Binder variants against a Mesorhizobium DUF2007 domain-containing protein

A single helical serine stood out at this site on the target, a DUF2007 domain-containing protein from Mesorhizobium, because an aspartate, a threonine and an arginine of the starting minibinder all hydrogen-bonded to it.

Target: MSGKLVTAAIYDNRPKAEVCVSMLAAYGIYALATHMSDSRLGLIHVQVVDSDVEAAKGLIGSVPEEGD

Starting binder: MIREVERIIGELRSPSLRRFLALLFSRRVIENFMRTRPRVPLFIAEDTLRRLAEIDPGDRDAAELRAAFRRLAVILRAGAERAERAMGLPN

A model of the two together, with the target as the first chain:
């Protein structure tokens, strides 16, 4: 099984990213909130295993992105 | 219950957090979970509270979210218990 972590979403602060991690956990998706080491804006990546990335993006996109 | 959730989210001072939570805990999302998996919104709130406890106490967004999620957890627990009784599940 591939173990690579890939970015499913990016947030402008850690509290938002942690809410997203909790949402994914509710669907059984393991995720981590990881800050970009080279960002002064404090961007936080929500990372998942690559096999989960499509499911994670679907869940994230169905809730936070409906304002498009 | 939805009215109280909307009030708590609307009391957040950060417009960015208000918009974020309004999408995550929208009427449609909550009503759908209450029909299918009524403890999921409660789980999200409680799990988030555990995670936010590890963030610097001086982070204002974390402080606002902790306060909001403490109140939301109370409301969401009551809603989940009511939904479970309607489904014939144990108390």
């Amino acid at each position: 099984m591939s173990g690579k972590l890939v970015t499913a979403a990016i947030y402008d602060n850690r509290p938002k990213a942690e809410v997203c991690v909790s949402m994914l956990a509710a669907y059984g998706i393991y995720a981590l909130a990881t800050h970009m080491s080279d960002s002064r804006l404090g961007l936080i990546h929500v990372q998942v295993v690559d096999s989960d990335v499509e499911a994670a993006k679907g869940l994230i996109g169905s809730v936070p992105e409906e304002g498009d | 219950m939805i009215r109280e959730v909307e009030r708590i989210i609307g009391e957040l001072r950060s417009p960015s957090l208000r918009r974020f939570l309004a999408l995550l805990f929208s009427r449609r999302v909550i009503e759908n979970f209450m029909r299918t998996r009524p403890r999921v919104p409660l789980f999200i709130a409680e799990d988030t509270l555990r995670r936010l406890a590890e963030i610097d106490p001086g982070d204002r967004d974390a402080a606002e979210l902790r306060a909001a999620f403490r109140r939301l957890a109370v409301i969401l627990r009551a809603g989940a218990e009511r939904a479970e009784r309607a489904m014939g599940l144990p108390n």

That serine, target Ser22, faced binder helix 4, while helix 2 lay against target Lys16, Val19 and Met23, and helix 5 against target Pro15. Every structure and binding effect here was computed, not measured. Each design mutated the current lead, initially the starting binder.

The first design combined p.Leu23Thr and p.Arg51Ile. Leu23 had touched target Pro64, while Arg51 lay across target Glu18 and Val21 and bonded to Ser22. With both applied, binding was predicted to weaken. The binder shifted, Thr23 met target Gly61, and Ile51, unable to hydrogen-bond through its side chain, kept only Glu18.

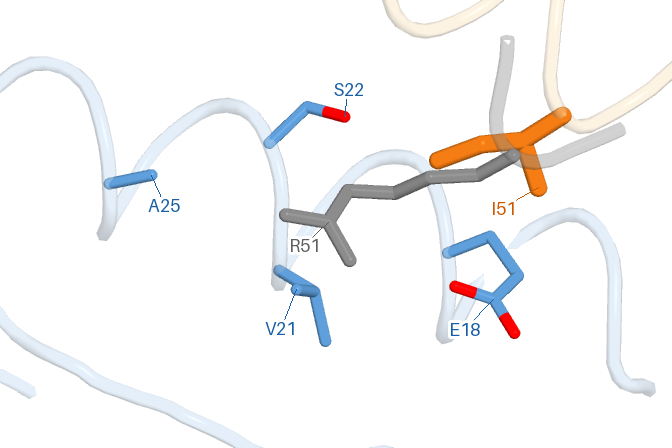
Binder p.Arg51Ile near target Glu18, Val21 and Ser22, with the old side chain gray, the new orange and target residues blue. These views use one predicted model apiece and draw its polar contacts as dashes; the text follows the consensus of the predictions, so the two can differ.

Next came p.Arg19Lys, at a position without a steady partner, and p.Leu65Gln, against target Pro15. The modelled interaction was essentially preserved. Gln65 still touched the proline, probably using its methylenes much as leucine had.

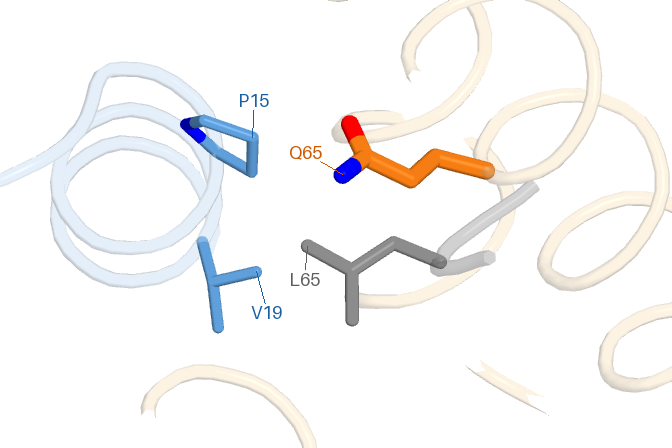
Binder p.Leu65Gln near target Pro15 and Val19.

Before p.Phe20Val and p.Ile55Trp, Phe20 contacted target Tyr11, Lys16 and Val19, and loop residue Ile55 covered target Arg14 and Pro15. The predicted effect was strongly unfavorable. No reliable complex emerged; valine may have left a gap, or tryptophan crowded the loop.

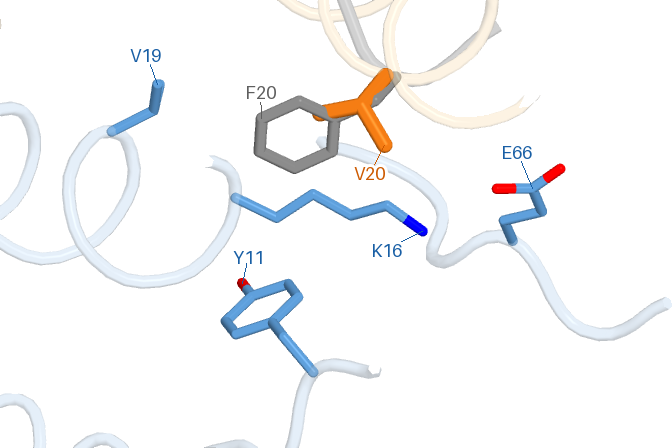
Binder p.Phe20Val near target Tyr11, Lys16 and Val19.

The pair p.Leu24Arg and p.Thr48Tyr replaced a leucine on target Met23 and a threonine against target Val19 and Ser22. Binding was expected to weaken, and the binder's placement became uncertain. Either charge on a nonpolar patch or bulk between close helices could have been responsible.

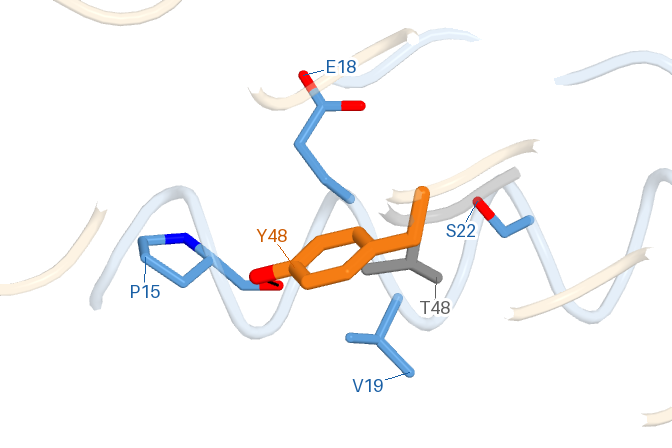
Binder p.Thr48Tyr near target Val19 and Ser22.

Two charge reversals in helix 4, p.Arg51Glu and p.Glu54Lys, altered the arginine bonded to target Ser22 and a glutamate grazing target Arg14. The computed interaction was undermined. Lys54 found no steady partner, and Glu51 sat near target Glu18, where like charges probably repelled.

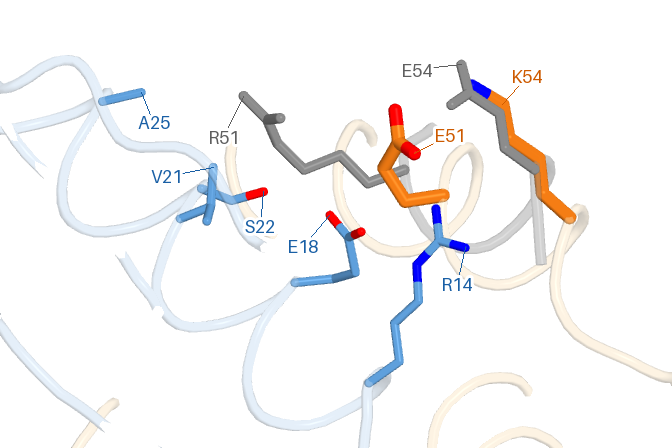
Binder p.Arg51Glu and p.Glu54Lys near target Arg14, Glu18 and Ser22.

With p.Arg19Ser and p.Arg51Gln, both the unengaged arginine and the one spanning target Glu18 to Ser22 became neutral. The predicted effect was unfavorable. There was no dependable geometry to interpret, though glutamine's shorter reach may have mattered.

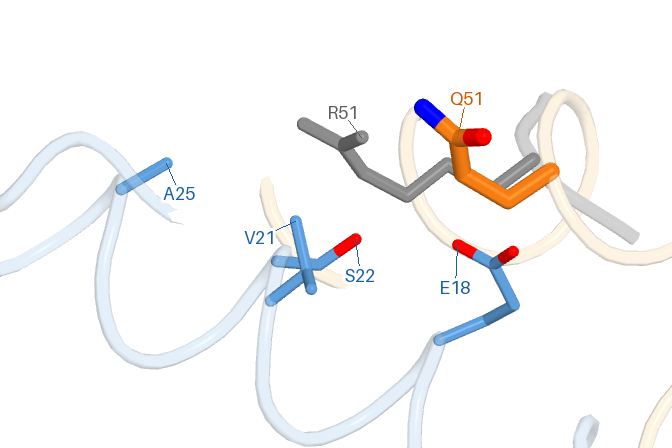
Binder p.Arg51Gln near target Glu18, Val21 and Ser22.

The mutations p.Asp47His and p.Arg51Met changed two hydrogen-bond partners of target Ser22. Binding was expected to stay about level. Met51 touched only target Glu18, but His47 kept its serine bond and added target Ala25, perhaps offsetting the missing arginine.

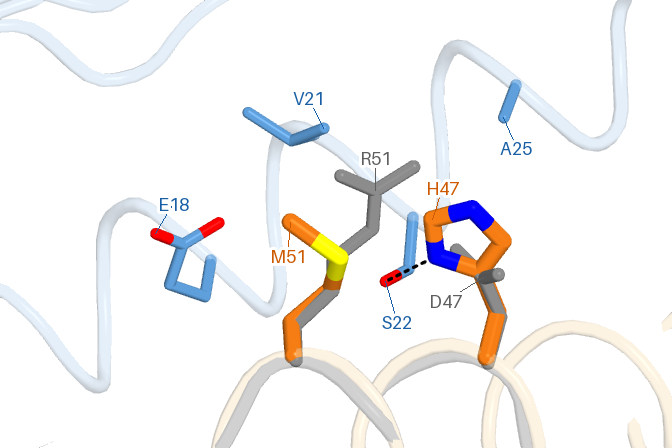
Binder p.Asp47His and p.Arg51Met near target Glu18, Ser22 and Ala25.

Still on the starting binder, p.Phe20Met replaced the ring on target Tyr11, Lys16 and Val19, and p.Asp61Ser removed a carboxylate bonded to target Asn13. The modelled interaction was strengthened, making this the current lead. In a shifted pose, Ser61 only grazed the target, while Met20 kept the ring's partners and added target Cys20, Met23 and Val63. A flexible chain may have followed this surface better, though neither mutation was tested alone.

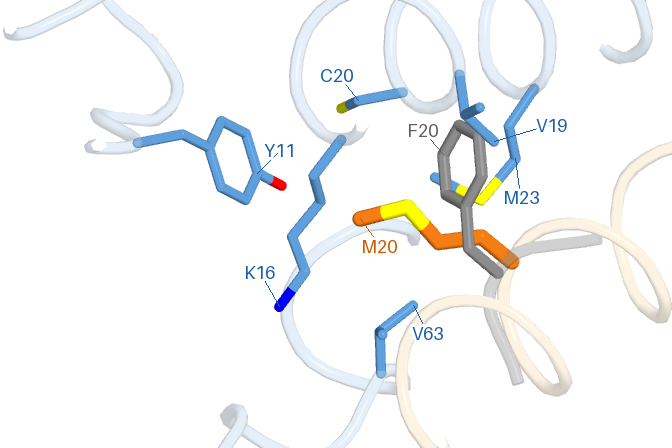
Binder p.Phe20Met near target Val19, Cys20, Met23 and Val63, with the old binder overlaid on the new pose.

Then came p.Leu17Phe, against target Lys16 and Val19, and p.Ser26Thr, in a loop brushing target Tyr27. The predicted effect was unfavorable. Thr26 stayed marginal, and Phe17 exchanged target Val19 for Pro15, suggesting a ring fitted poorly in leucine's place.

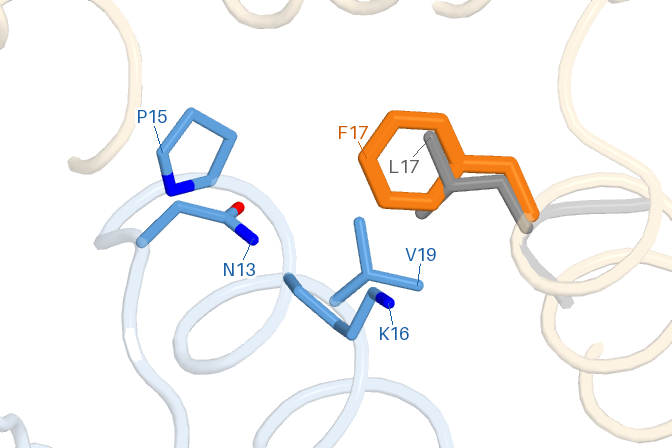
Binder p.Leu17Phe near target Pro15, Lys16 and Val19.

The same leucine changed in p.Leu17Gly, alongside p.Leu23Ile; Leu23 now touched target Met23 and made a backbone hydrogen bond with target Tyr27. Binding was predicted to weaken. Ile23 moved to target Ser62, Val63 and Pro64, and Met20 lost target Cys20 and Met23. Glycine gave up leucine's packing and may have loosened helix 2.

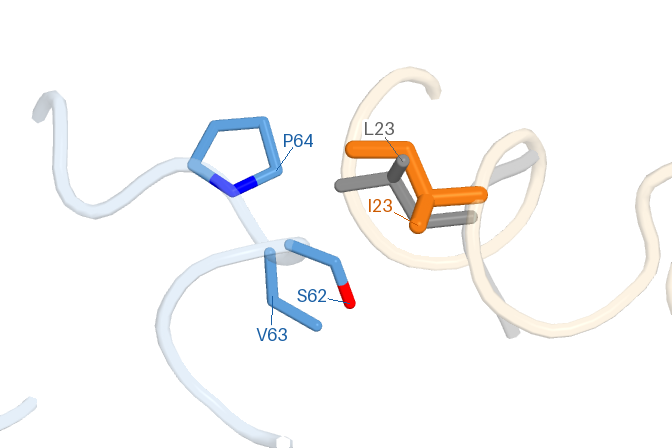
Binder p.Leu23Ile near target Ser62, Val63 and Pro64, with the old binder overlaid on the new pose.

In p.Asn32Glu and p.Thr48Ala, an unengaged helix 3 residue changed along with the threonine bonded to target Ser22. The computed interaction was roughly preserved. The binder shifted and Ala48 made a backbone hydrogen bond with that serine, so the threonine hydroxyl seemed dispensable.

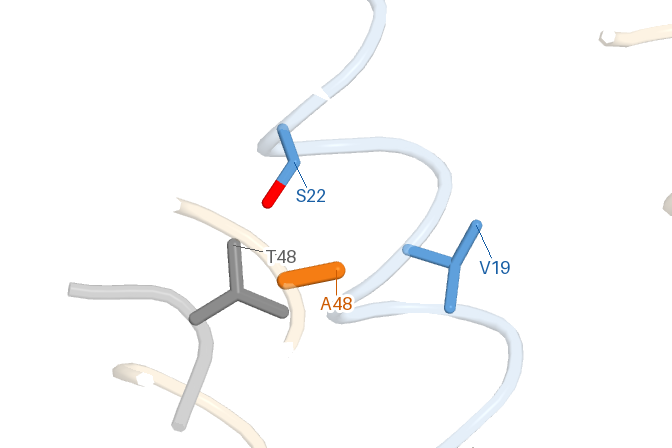
Binder p.Thr48Ala near target Val19 and Ser22.

Before p.Val29Trp and p.Phe69Val, Val29 rested on target Tyr27 and Phe69 skimmed target Val19. The predicted effect was strongly unfavorable. Trp29 bonded to the backbone of target Ala26, but binder Ile44 and Arg51 both lost target Ser22. Added bulk in helix 3, or lost support in helix 5, may have disturbed helix 4.

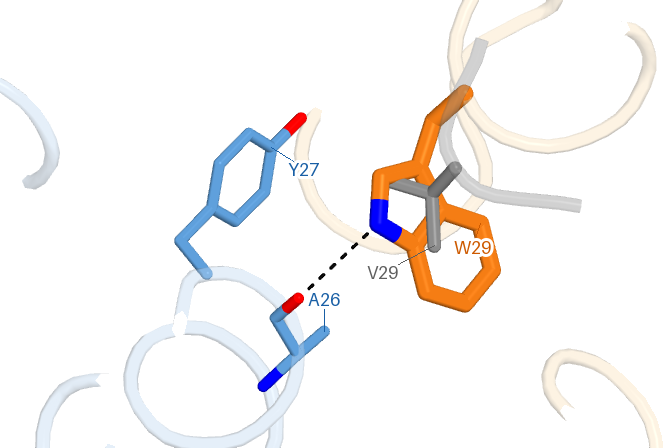
Binder p.Val29Trp near target Ala26 and Tyr27.

In helix 2, p.Arg19Leu and p.Leu21Asn replaced an arginine now on target Val63 and Pro64 and a leucine on target Val19. Binding was expected to weaken sharply. The binder could not be placed reliably; a polar amide facing valine was one possible cause.

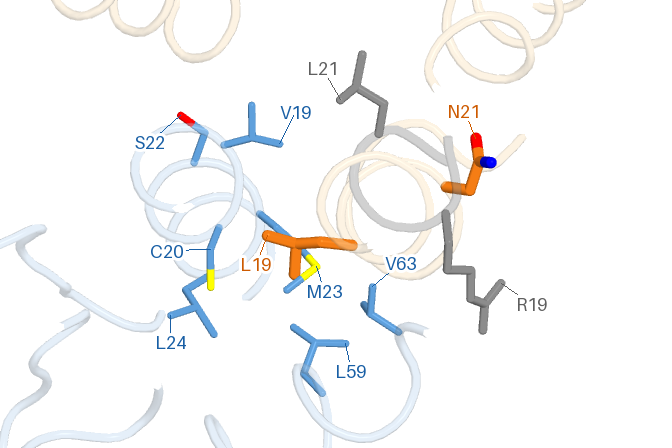
Binder p.Arg19Leu and p.Leu21Asn near target Val19 and Val63, overlaid on the earlier pose.

Another design paired p.Leu23Ile, beside target Met23 and Tyr27, with p.Glu54Ala, at a glutamate now salt-bridged to target Arg14. The modelled interaction stayed near that of the current lead. Ile23 retained both partners and Ala54 had none, suggesting the salt bridge was not essential and casting suspicion on glycine in the earlier pairing.

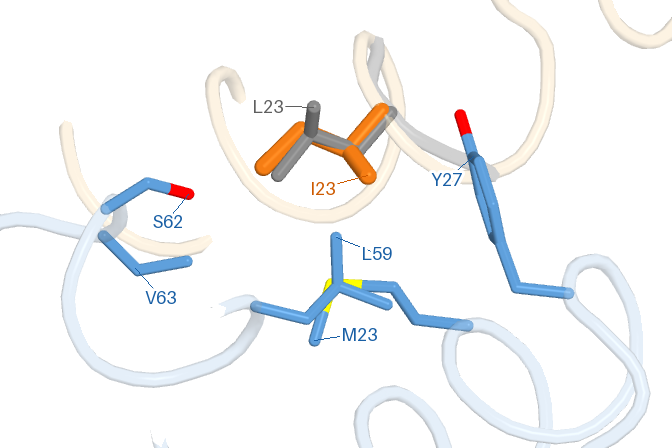
Binder p.Leu23Ile near target Met23 and Tyr27.

Next, p.Leu24Trp replaced a leucine on target Ser22 and Met23, and p.Thr48Ala again removed the hydroxyl bonded to Ser22. The predicted effect was favorable, and this became the current lead. The binder resettled, with Ala48 holding the serine through a backbone bond. Trp24 lay against target Val19, Cys20, Met23 and Ile60 and bonded to the target backbone at Leu59 and Ile60. Since p.Thr48Ala had appeared in a neutral design, the indole, a broad nonpolar surface with an NH donor, was the likelier contributor.

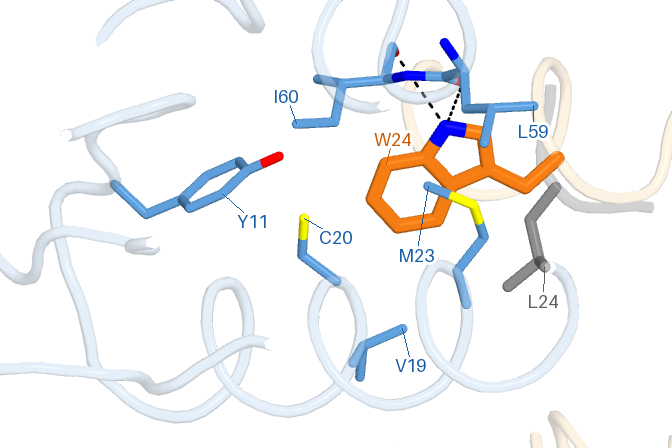
Binder p.Leu24Trp near target Val19, Met23, Leu59 and Ile60, with the old binder overlaid on the new pose.

On this background, p.Ser14Ala and p.Leu23Val changed a loop serine bonded to target Asp68 and a leucine now on target Gly61. Binding was predicted to weaken greatly, and no trustworthy pose remained. The lost hydroxyl or valine's poorer helix propensity might have contributed.

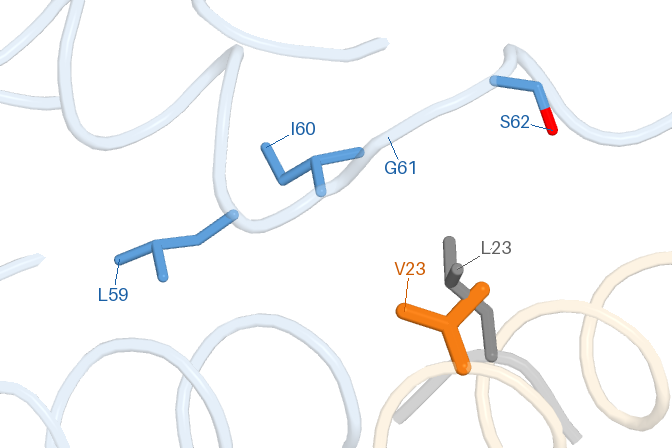
Binder p.Leu23Val near target Ile60, Gly61 and Ser62, overlaid on the earlier pose.

The pair p.Trp24Tyr and p.Ala48His replaced the indole reaching target Leu59 and Ile60 and the alanine beside target Ser22. The computed interaction was severely undermined, leaving the geometry unresolved. Tyrosine may have missed the indole's bonds, and histidine, like tyrosine earlier at position 48, may have been too large.

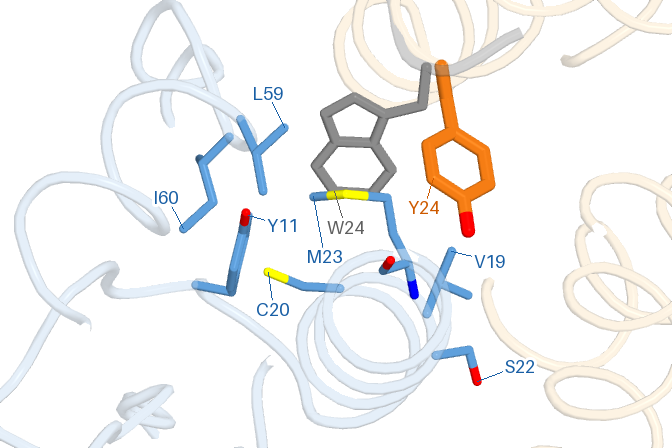
Binder p.Trp24Tyr near target Met23, Leu59 and Ile60, overlaid on the earlier pose.

Before p.Ser16Tyr and p.Leu23Glu, Ser16 bonded to target Lys16 and Asp68, and Leu23 touched target Gly61. The predicted effect was strongly unfavorable. Tyr16 lay on target Lys16, Pro64 and Glu65 without those bonds, Glu23 made little contact, and Trp24 lost target Ile60, suggesting helix 2 sat less snugly.

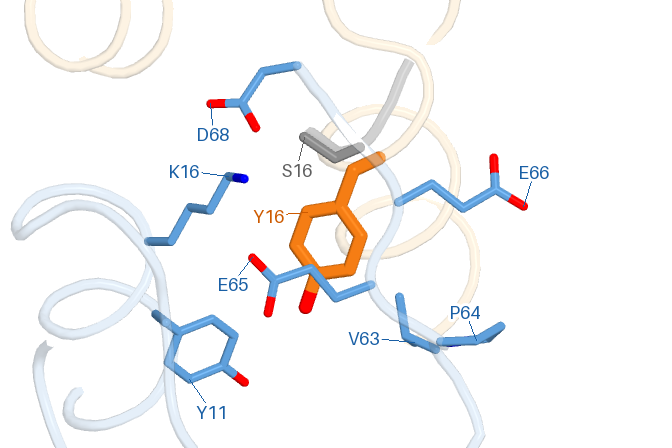
Binder p.Ser16Tyr near target Lys16, Pro64, Glu65 and Asp68.

The mutations p.Phe33Ser and p.Val40Ile changed a helix 3 ring on target Tyr27 and a helix 4 valine just reaching target Ala26. Binding was expected to strengthen, and the design became the current lead. Ser33 hardly met Tyr27, while Ile40 took over that contact, plausibly through its extra carbon; their contributions were not separated.

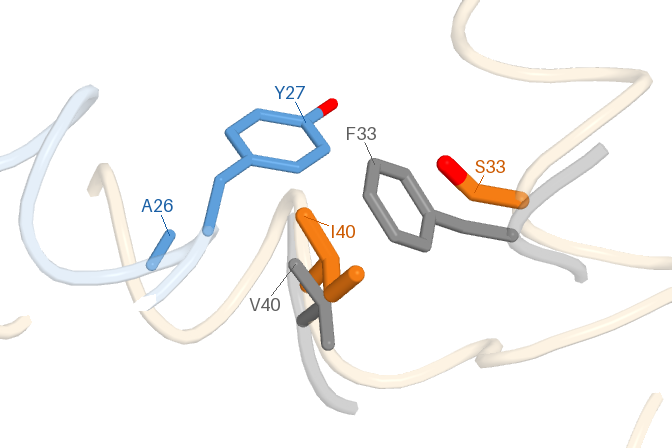
Binder p.Phe33Ser and p.Val40Ile near target Ala26 and Tyr27.

This was the best design overall, with a confidently modelled interface and predicted binding far better than at the start. It carried p.Phe20Met, p.Leu24Trp, p.Phe33Ser, p.Val40Ile, p.Thr48Ala and p.Asp61Ser.

Final binder: MIREVERIIGELRSPSLRRMLALWFSRRVIENSMRTRPRIPLFIAEDALRRLAEIDPGDRSAAELRAAFRRLAVILRAGAERAERAMGLPN

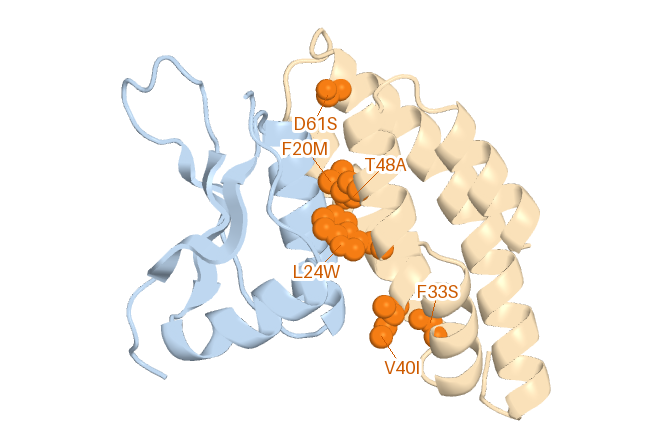
The final complex, with target pale blue, binder pale orange and side chains differing from the start as orange spheres.

On helix 2, the predictions favored flexible Met20 and aliphatic Leu17 by target Lys16, small polar Ser16 bonding to it, and Trp24 covering target Val19 and Met23 while bonding to the Leu59 and Ile60 backbone. On helix 4, they favored small Ala48 flanked by Asp47 and Arg51, all hydrogen-bonded with target Ser22, the arginine also pairing with target Glu18. Nonpolar Ile40, Phe43 and Ile44 covered the target around Ala26 and Tyr27, as Leu52, Ile55 and Leu65 did at target Pro15.

Because mutations came in pairs, the warnings were less certain, but the predictions argued against bulk at binder positions 16, 29, 48 and 55, acidic residues at 23 and 51, glycine or phenylalanine at 17, and small or polar replacements for the hydrophobic side chains of helix 2.